Q: The target is a transmembrane protein from Ralstonia solanacearum, and a 73-residue minibinder covers a face of it built from strands and the loops beside them. The sequences are:

Target: MARIQDSLKRLWQAKAAALKWLGDTLIRWTPTVATLIGGIWVYQQFSLSGGTDWTLNPSIETEVLRYQGDLALVVVHVRVKNPLNKVVDIHPANGKFDVRIKKTPTDQASATVIDPDDDGELIAHASLLPEDGYEFLPNADFDNVTSVVLPTGILVSITADIQYHDDYVSVSRIVRVKPEDEKDAAPPGSSRRSARATAHAK

Starting binder: EQLLIIFRRKSSPKPLFVEFILVLLDEDGDVEAYTYERRFRNPDEEYDKEEILEEAIQSLPPEVRERVLRAAA

Computed backbone of the complex, before any changes:
């Protein structure tokens, strides 16, 4: 009888020790498990509320300036606005910020569909993404500038692409390379009036 | 007046992006451009290119649409 009771007690104590060990192990891992559950909960809140969604609103503005002879300087402004209250922090490892300029053929029959893979000559390609990245703060409006010298009179398609993770935004603008007339931009005699003022200072 | 129709397609990374740019050129070289885009979540989405072009044309202001249709005739 005593040996059977001792054997039953040892078996019960072994079960209790295993249960205590499991309890102690779970308590030791509670901070890790809580961090994991908290991290999953935060991720689900962001996903359900669209927390991983982003957007940027790029726009293209151009200035076409006379350069030399039949050449013009095309200054391309890519303005980027972040309309959301999230930071979009683009690095070379997770994104791109590219500008491409293609010549658009104009010798086609009217209503011809031009597919840029085969129908456009790439004239210029630039990255506007610095090597250490570009941080687009909420509600900020950034102006990113590049320039290229092009023949006057051609028609070009300027495309700005911004990629961040697995998504992107893109904007295009069609521009005729036609310099603004500097003669028409200045009233007759504006430079001469400056000279008149200098003469009066004699 | 001449109409140029520029089609752009981008499917990487995702989504599938399809865009038509309708460009009206006059004899003086003045340019008007109107852009219509569609985005599809699945980059392998099948789409009807001509249907999207019709949507682009229908999205234009009525007076611009008539100019586009006249230039396409």
């Amino acid at each position: 009888m005593a040996r059977i009771q001792d054997s039953l007690k040892r078996l019960w104590q072994a079960k209790a020790a295993a249960l205590k060990w499991l309890g102690d192990t779970l308590i030791r891992w509670t901070p890790t498990v809580a961090t994991l559950i908290g991290g999953i909960w935060v991720y689900q809140q962001f996903s359900l509320s669209g927390g991983t969604d982003w957007t940027l609103n790029p726009s293209i503005e151009t200035e076409v300036l006379r350069y030399q002879g039949d050449l013009a300087l095309v200054v391309v402004h890519v303005r980027v606005k972040n309309p959301l209250n999230k930071v979009v922090d683009i690095h070379p490892a997770n994104g791109k910020f590219d500008v491409r300029i293609k010549k658009t053929p104009t010798d086609q029959a009217s209503a011809t569909v031009i597919d840029p893979d085969d129908d456009g000559e790439l004239i210029a390609h630039a990255s506007l993404l610095p090597e250490d990245g570009y941080e687009f703060l909420p509600n900020a409006d950034f102006d990113n500038v590049t320039s290229v010298v092009l023949p006057t009179g051609i028609l070009v398609s300027i495309t700005a692409d911004i990629q961040y993770h697995d998504d992107y935004v893109s904007v295009s603008r069609i521009v005729r390379v036609k310099p603004e007339d500097e003669k028409d931009a200045a009233p007759p005699g504006s430079s001469r009036r400056s000279a008149r003022a200098t003469a009066h200072a004699k | 007046e001449q109409l140029l129709i520029i089609f752009r397609r981008k499917s990487s990374p995702k989504p599938l992006f399809v865009e038509f740019i309708l460009v009206l050129l006059d004899e003086d070289g003045d340019v008007e451009a109107y852009t219509y885009e569609r985005r599809f979540r699945n980059p392998d989405e099948e789409y009807d290119k001509e249907e999207i072009l019709e949507e682009a044309i229908q999205s234009l202001p009525p007076e611009v649409r008539e100019r586009v249709l006249r230039a396409a005739a």

Which parts of that surface does the binder meet?

A: The binder's first strand runs along the target's 106–116 stretch, its backbone pairing with A111, T112 and I114. Its second and third strands lean on the target's I174, and several residues gather around Y168. All of this is computed: the structures and the outcomes below are a model's predictions, judged from how it rates the interface, and nothing has been measured.

Q: Take V31I first. V31, on the binder's third strand, packs against the target's I174. What would you expect the mutation to do to the strength of binding, if anything?

A: Probably nothing; the prediction is about level, and the starting design stays the running best. I31 reaches L155 and V175 as well as I174, but the binder's L25 lets go of L155 and F17 loses a backbone H-bond to Y168. The gains and losses may simply offset each other.

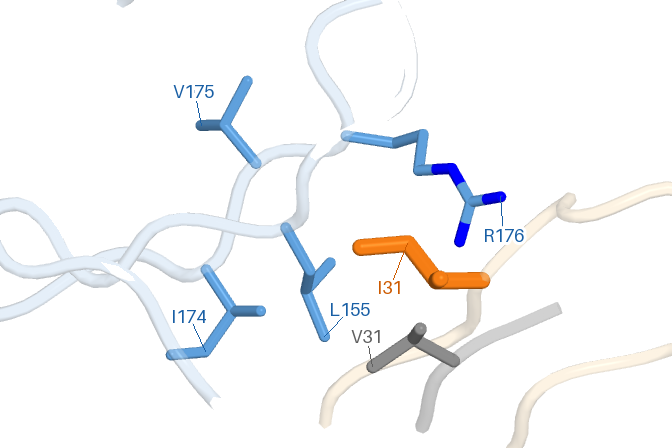
Close-up of V31I, with the old side chain in gray, the new one in orange and the target's L155, I174, V175 and R176 in blue. Each close-up shows one of several predicted models, with close polar atoms joined by dashes; the description keeps to bonds found in a majority of the models.

Q: Next, F7S, I21H and R39K together. F7 pairs with the target's I114 through its backbone, I21 packs on I174, and R39 forms a salt bridge with D167 and an H-bond to the backbone of Y168. Can you tell me whether this mutant improves or worsens binding?

A: It is predicted to worsen it, so the running best is unchanged. S7 keeps the backbone pairing, but H21 sits on S172 instead of I174, and K39 holds nothing steadily. The pose shifts, and K10 and F17 lose Y168. One likely factor is that polar histidine suits greasy I174 poorly, though the three mutations can't be separated.

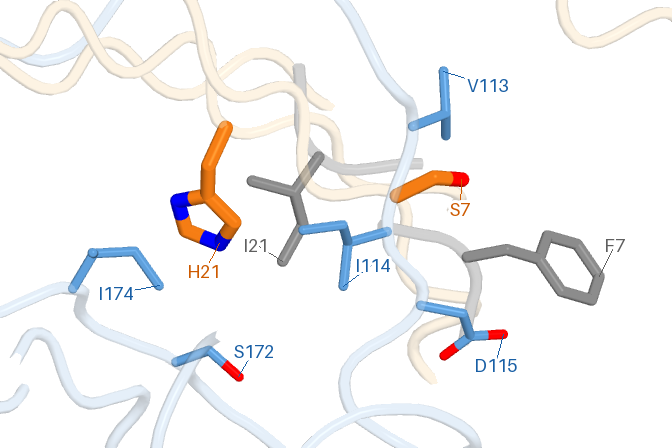
Close-up of F7S and I21H beside the target's I114, D115, S172 and I174.

Q: Does R8N, I21H, V31A strengthen or weaken the complex? In the running best, R8 packs on the target's P116 and H-bonds to S170 and S172, while I21 and V31 both pack on I174.

A: It weakens it by a large margin, according to the model, and is not carried forward. N8 keeps only S172, and neither H21 nor A31 has a steady contact. The pose shifts too. A plausible reading is that I174 loses its greasy cover, but the shorter, uncharged N8 may matter as much.

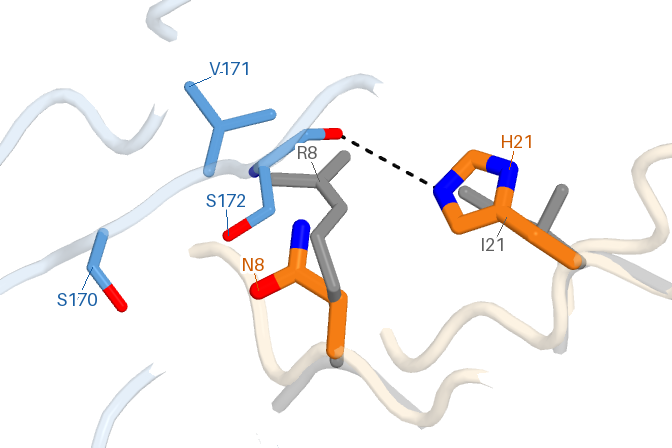
Close-up of R8N and I21H, the old binder laid onto the new pose, with the target's S170, V171 and S172.

Q: Now E37V alone. E37 is on the third strand and has no steady contact with the target. What would you expect it to do to binding strength?

A: Probably nothing, by the prediction. V37 touches the target no more than E37 did, which fits a level result. The running best stays as it was.

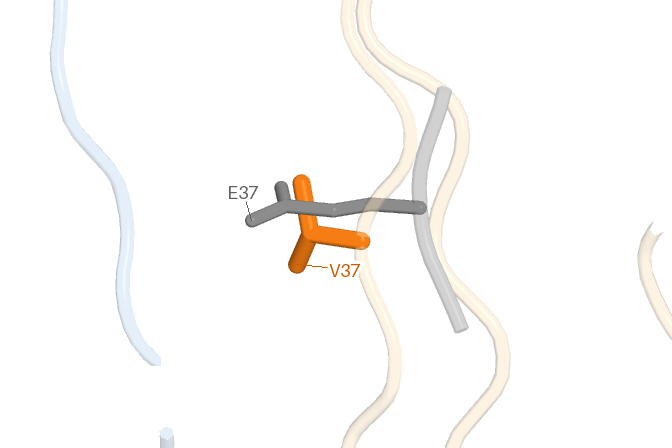
Close-up of E37V, where no target residue is close enough to be drawn.

Q: Can you tell me whether R38K, R39W, R41N improves or worsens binding? R39 has its salt bridge with the target's D167 and its H-bond to the backbone of Y168; R38 and R41 have no steady contact.

A: It is predicted to improve it, plainly, and becomes the running best. W39 packs on Y168 and H200, and its backbone pairs with A199 and A201. K38 packs on those two alanines, and A33 pairs with R193 and A195 through its backbone. N41 touches nothing steadily. Tryptophan's broad aromatic face probably suits Y168 and H200, but no mutant here tests it alone.

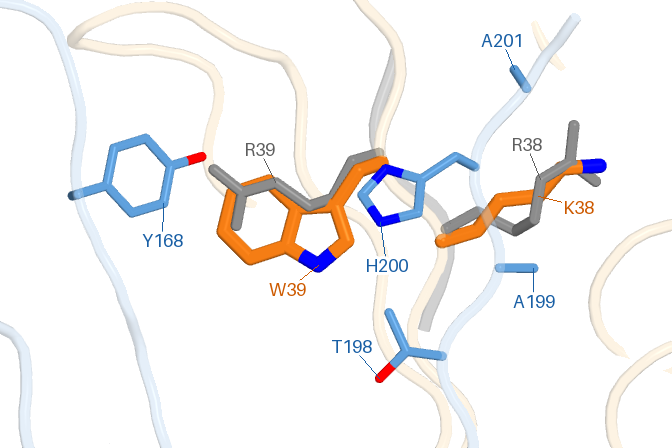
Close-up of R39W and R38K, the old binder laid onto the new pose, with the target's Y168, A199, H200 and A201.

Q: On that new background, does V31I strengthen or weaken the complex? V31 now only grazes L155, I174 and the arginines R176, R192 and R193.

A: It strengthens it, the model predicts, and I31 is carried forward. The new side chain packs on L155, I174 and V175, although E32 loses R193 and A33 loses I174. The larger greasy residue probably fills this patch better. The contacts don't fully explain why the same mutation was neutral earlier.

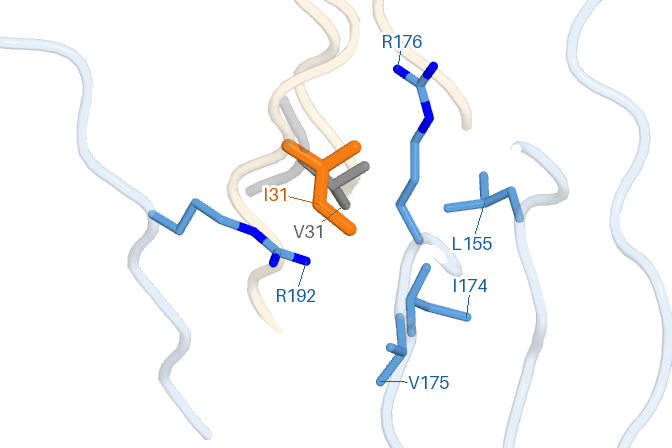
Close-up of V31I in the later background, with the target's L155, I174, V175 and R176.

Q: Then Q2Y, I6T, P13A. Q2 packs on the target's S110 and H-bonds to the backbone of Q108; I6 packs on T104, P116 and I174; P13 packs on Q163, D166, D167 and Y168. What would you expect for binding strength?

A: Probably a gain: the mutant is predicted to bind better and becomes the running best. Y2 packs on T106, A109 and S110, keeps the H-bond to Q108's backbone and adds one to its side chain. T6 packs on I114 and P116, while A13 only grazes D167. Tyrosine offers both an aromatic ring and a polar group, which may suit this edge, but the credit is shared among three mutations.

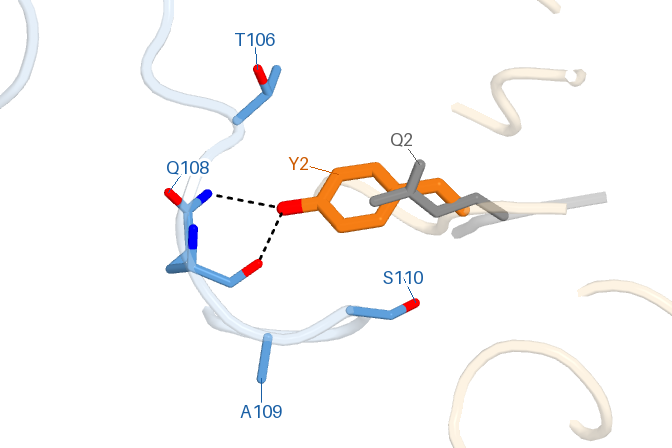
Close-up of Q2Y beside the target's T106, Q108, A109 and S110.

Q: Can you tell me whether K10Y, S12M, Y34W improves or worsens binding? K10 pairs with the target's S170 through its backbone, near like-charged R196. S12 H-bonds to D167 and to the backbone of Y168, and Y34 packs on A195.

A: It is predicted to worsen it, and the running best stands. Y10 packs on Y168 and S170 and M12 on D167 and V169, but W34 has no steady contact. Methionine can't replace serine's H-bond to acidic D167, which may be part of the cost.

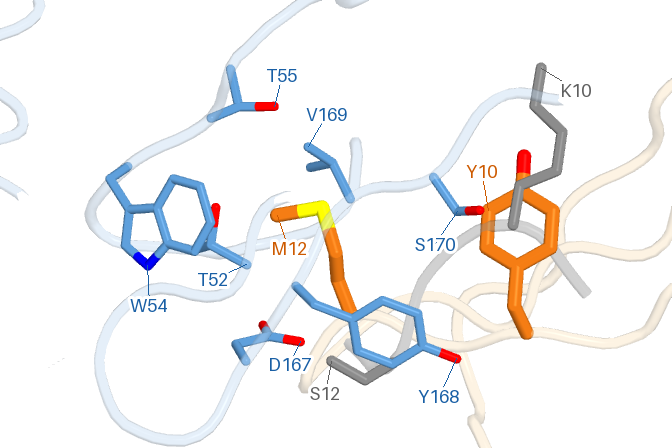
Close-up of S12M and K10Y beside the target's D167, Y168, V169 and S170.

Q: Does Y2F, L3Y, R9D strengthen or weaken the complex? Y2 has the contacts just described, L3 pairs with A111 and packs on it, and R9 only brushes D117, Y168 and S170.

A: It weakens it greatly in the prediction, so it is dropped. The pose is different: F2 takes over L3's contacts with S110 and A111, while Y3 now H-bonds to the backbones of T106 and Q108. D9 touches nothing steadily. Moving the tyrosine's polar group one position along may have pulled the strand out of place.

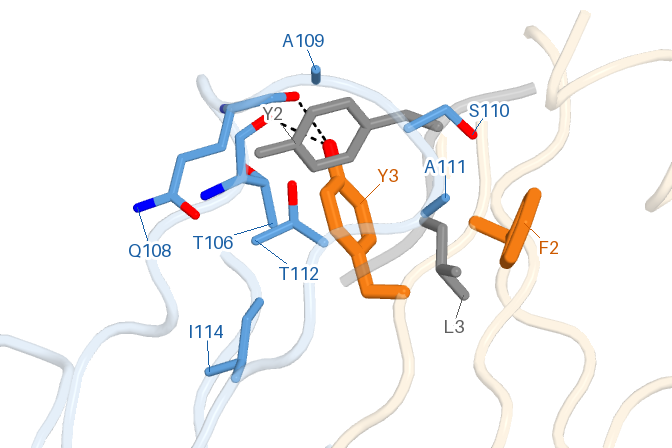
Close-up of L3Y and Y2F beside the target's T106, Q108, S110 and A111.

Q: Back to E37V, now on the current running best. Here E37 has a salt bridge with the target's R196, an H-bond to T198 and backbone pairing with A197 and A199. What would you expect?

A: Probably much weaker binding, by the prediction; E37 stays. V37 has no steady contact, the pose shifts, and K10 loses its backbone H-bond to S170. Valine has no charge to offer R196, which likely explains much of the loss. As the only mutation, it can be held responsible.

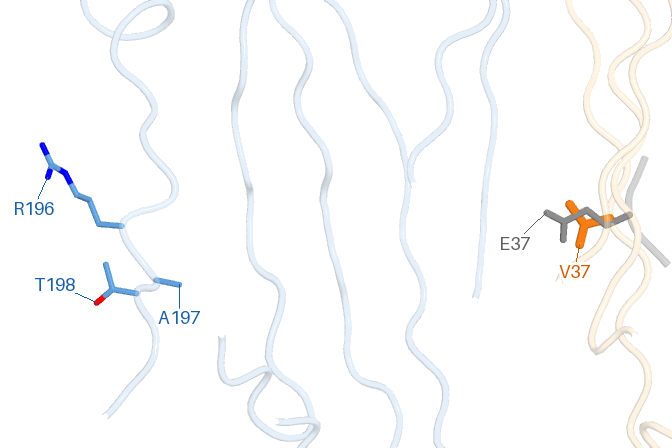
Close-up of E37V in the later background, with the target's R196, A197 and T198.

Q: Can you tell me whether K10V, S11P, V68I improves or worsens binding? K10 has its backbone pairing with S170, S11 lightly touches Y168 and V169, and V68 is clear of the target.

A: It is predicted to worsen it, and the running best is kept. V10 packs on S170 but loses the backbone pairing, P11 only grazes Y168, and I68 remains clear. R8 also loses its salt bridge with D161. Proline's stiffness may disturb this loop, though the mutations aren't separated.

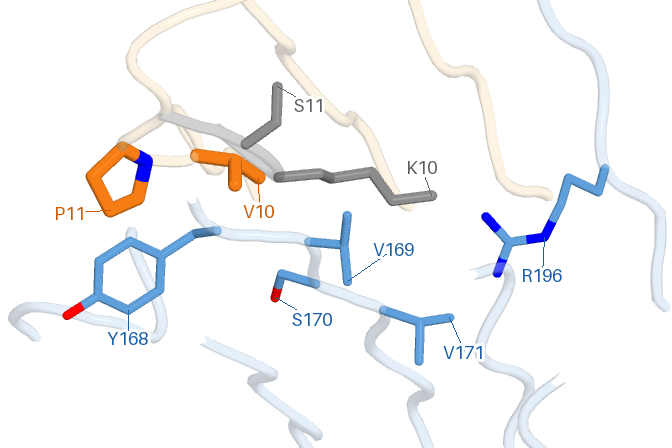
Close-up of K10V and S11P beside the target's Y168, V169, S170 and R196.

Q: Does F7N, D30Y, Y34N strengthen or weaken the complex? F7 pairs with the target's I114 through its backbone, D30 has a salt bridge with K178, and Y34 packs on A195.

A: It weakens it severely, the model predicts, and nothing is carried forward. The binder's placement becomes too uncertain for its new contacts to be read. Losing D30's negative charge opposite K178 could contribute, but that remains a guess.

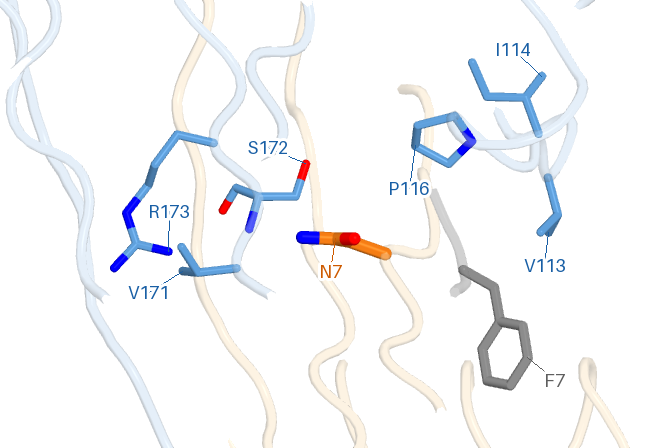
Close-up of F7N, laid onto the earlier design's pose, with the target's V113, I114, P116 and S172.

Q: What would you expect L3V, I5V, I21F to do to binding strength? L3 pairs with A111 and packs on it, I5 packs on A111 and V113 and pairs with I114, and I21 packs on I174.

A: Probably weaken it a great deal, so the running best holds. V3 still packs on A111 but loses its backbone pairing; V5 keeps V113 and I114 but not its packing on A111. F21 only grazes S172, and the pose shifts. The shorter valines probably fill the surface less well, and I21F may add to the harm.

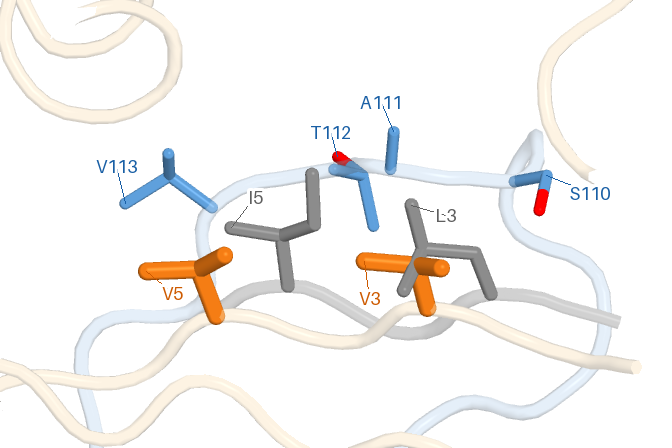
Close-up of I5V and L3V beside the target's S110, A111, T112 and V113.

Q: Can you tell me whether L3I, V23S, D28G improves or worsens binding? L3 is as before, V23 packs on I174, and D28 has no steady contact.

A: It is predicted to worsen it, again by a large margin, and is set aside. I3 keeps all of L3's contacts and G28 gains a backbone H-bond to K178, but S23 barely reaches I174. Y2 also loses T106, A109 and the backbone of Q108. Small, polar serine is probably a poor match for I174.

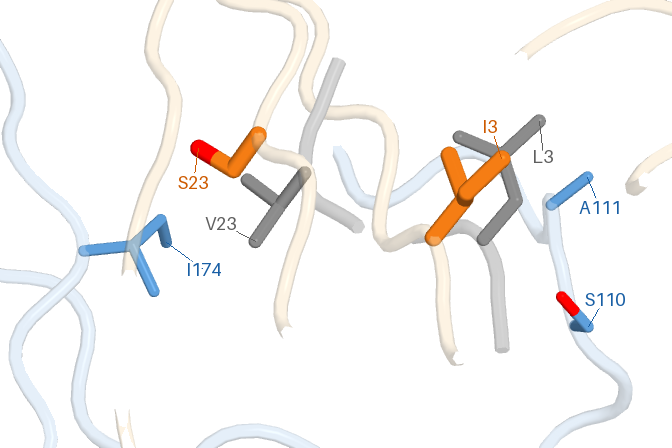
Close-up of L3I and V23S beside the target's S110, A111 and I174.

Q: And E37L: does it strengthen or weaken the complex, given E37's hold on R196 and T198?

A: It weakens it, by the prediction, and E37 is retained. L37 has no steady contact, Y2 loses T106 and Y34 loses A195. Leucine is greasy and uncharged, so it can't replace the salt bridge to R196.

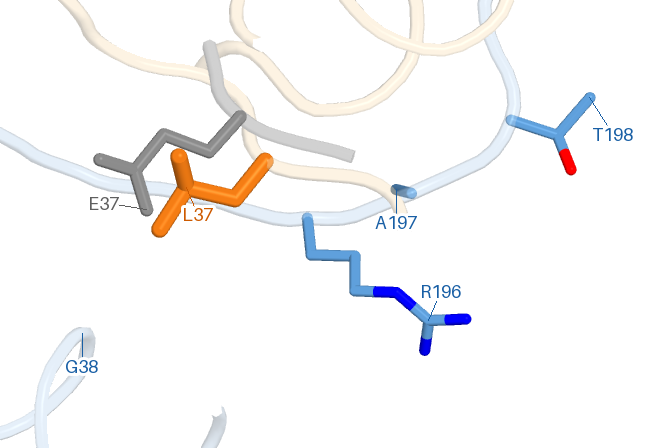
Close-up of E37L beside the target's R196, A197 and T198.

Q: Which design is the overall best, then?

A: The mutant that brought in Q2Y, I6T and P13A, on top of V31I and R38K, R39W, R41N. It is predicted to bind far better than the start.

Best design: EYLLITFRRKSSAKPLFVEFILVLLDEDGDIEAYTYEKWFNNPDEEYDKEEILEEAIQSLPPEVRERVLRAAA

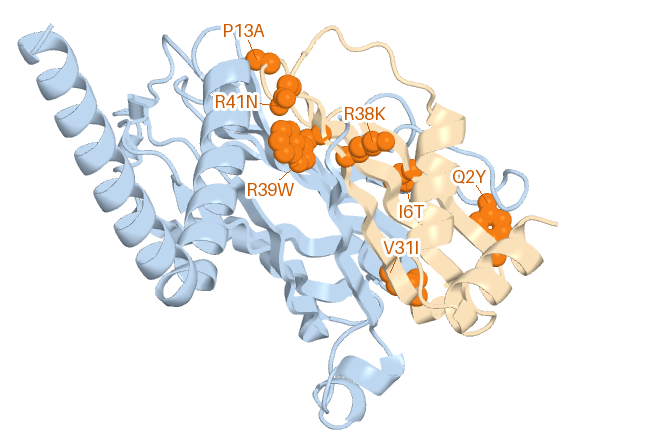
The whole complex, with the target in pale blue, the binder in pale orange and the side chains that differ from the start as orange spheres.

Q: What does this target want from a binder?

A: The predictions favor a first strand that pairs along the target's 108–114 stretch, with tyrosine at position 2 and leucine at 3. Moving that tyrosine to 3, or trimming 3 and 5 to valine, came with large predicted losses, always alongside other mutations. Around I174, they favor greasy side chains: isoleucine at 21 and 31, valine at 23. Histidine or phenylalanine at 21 and serine at 23 appear only in losing mutants, though never alone.

The clearest lesson is at 37: once the third strand lies along the target's 193–201 stretch, glutamate is favored opposite R196, and both valine and leucine cost binding on their own. Before that contact formed, valine there made no difference. Tryptophan at 39, near H200, and serine at 12, facing D167, also look worth keeping, with less certainty because each was changed in company. What to avoid is polar residues against I174, greasy ones opposite R196, and changes that disturb the backbone pairing.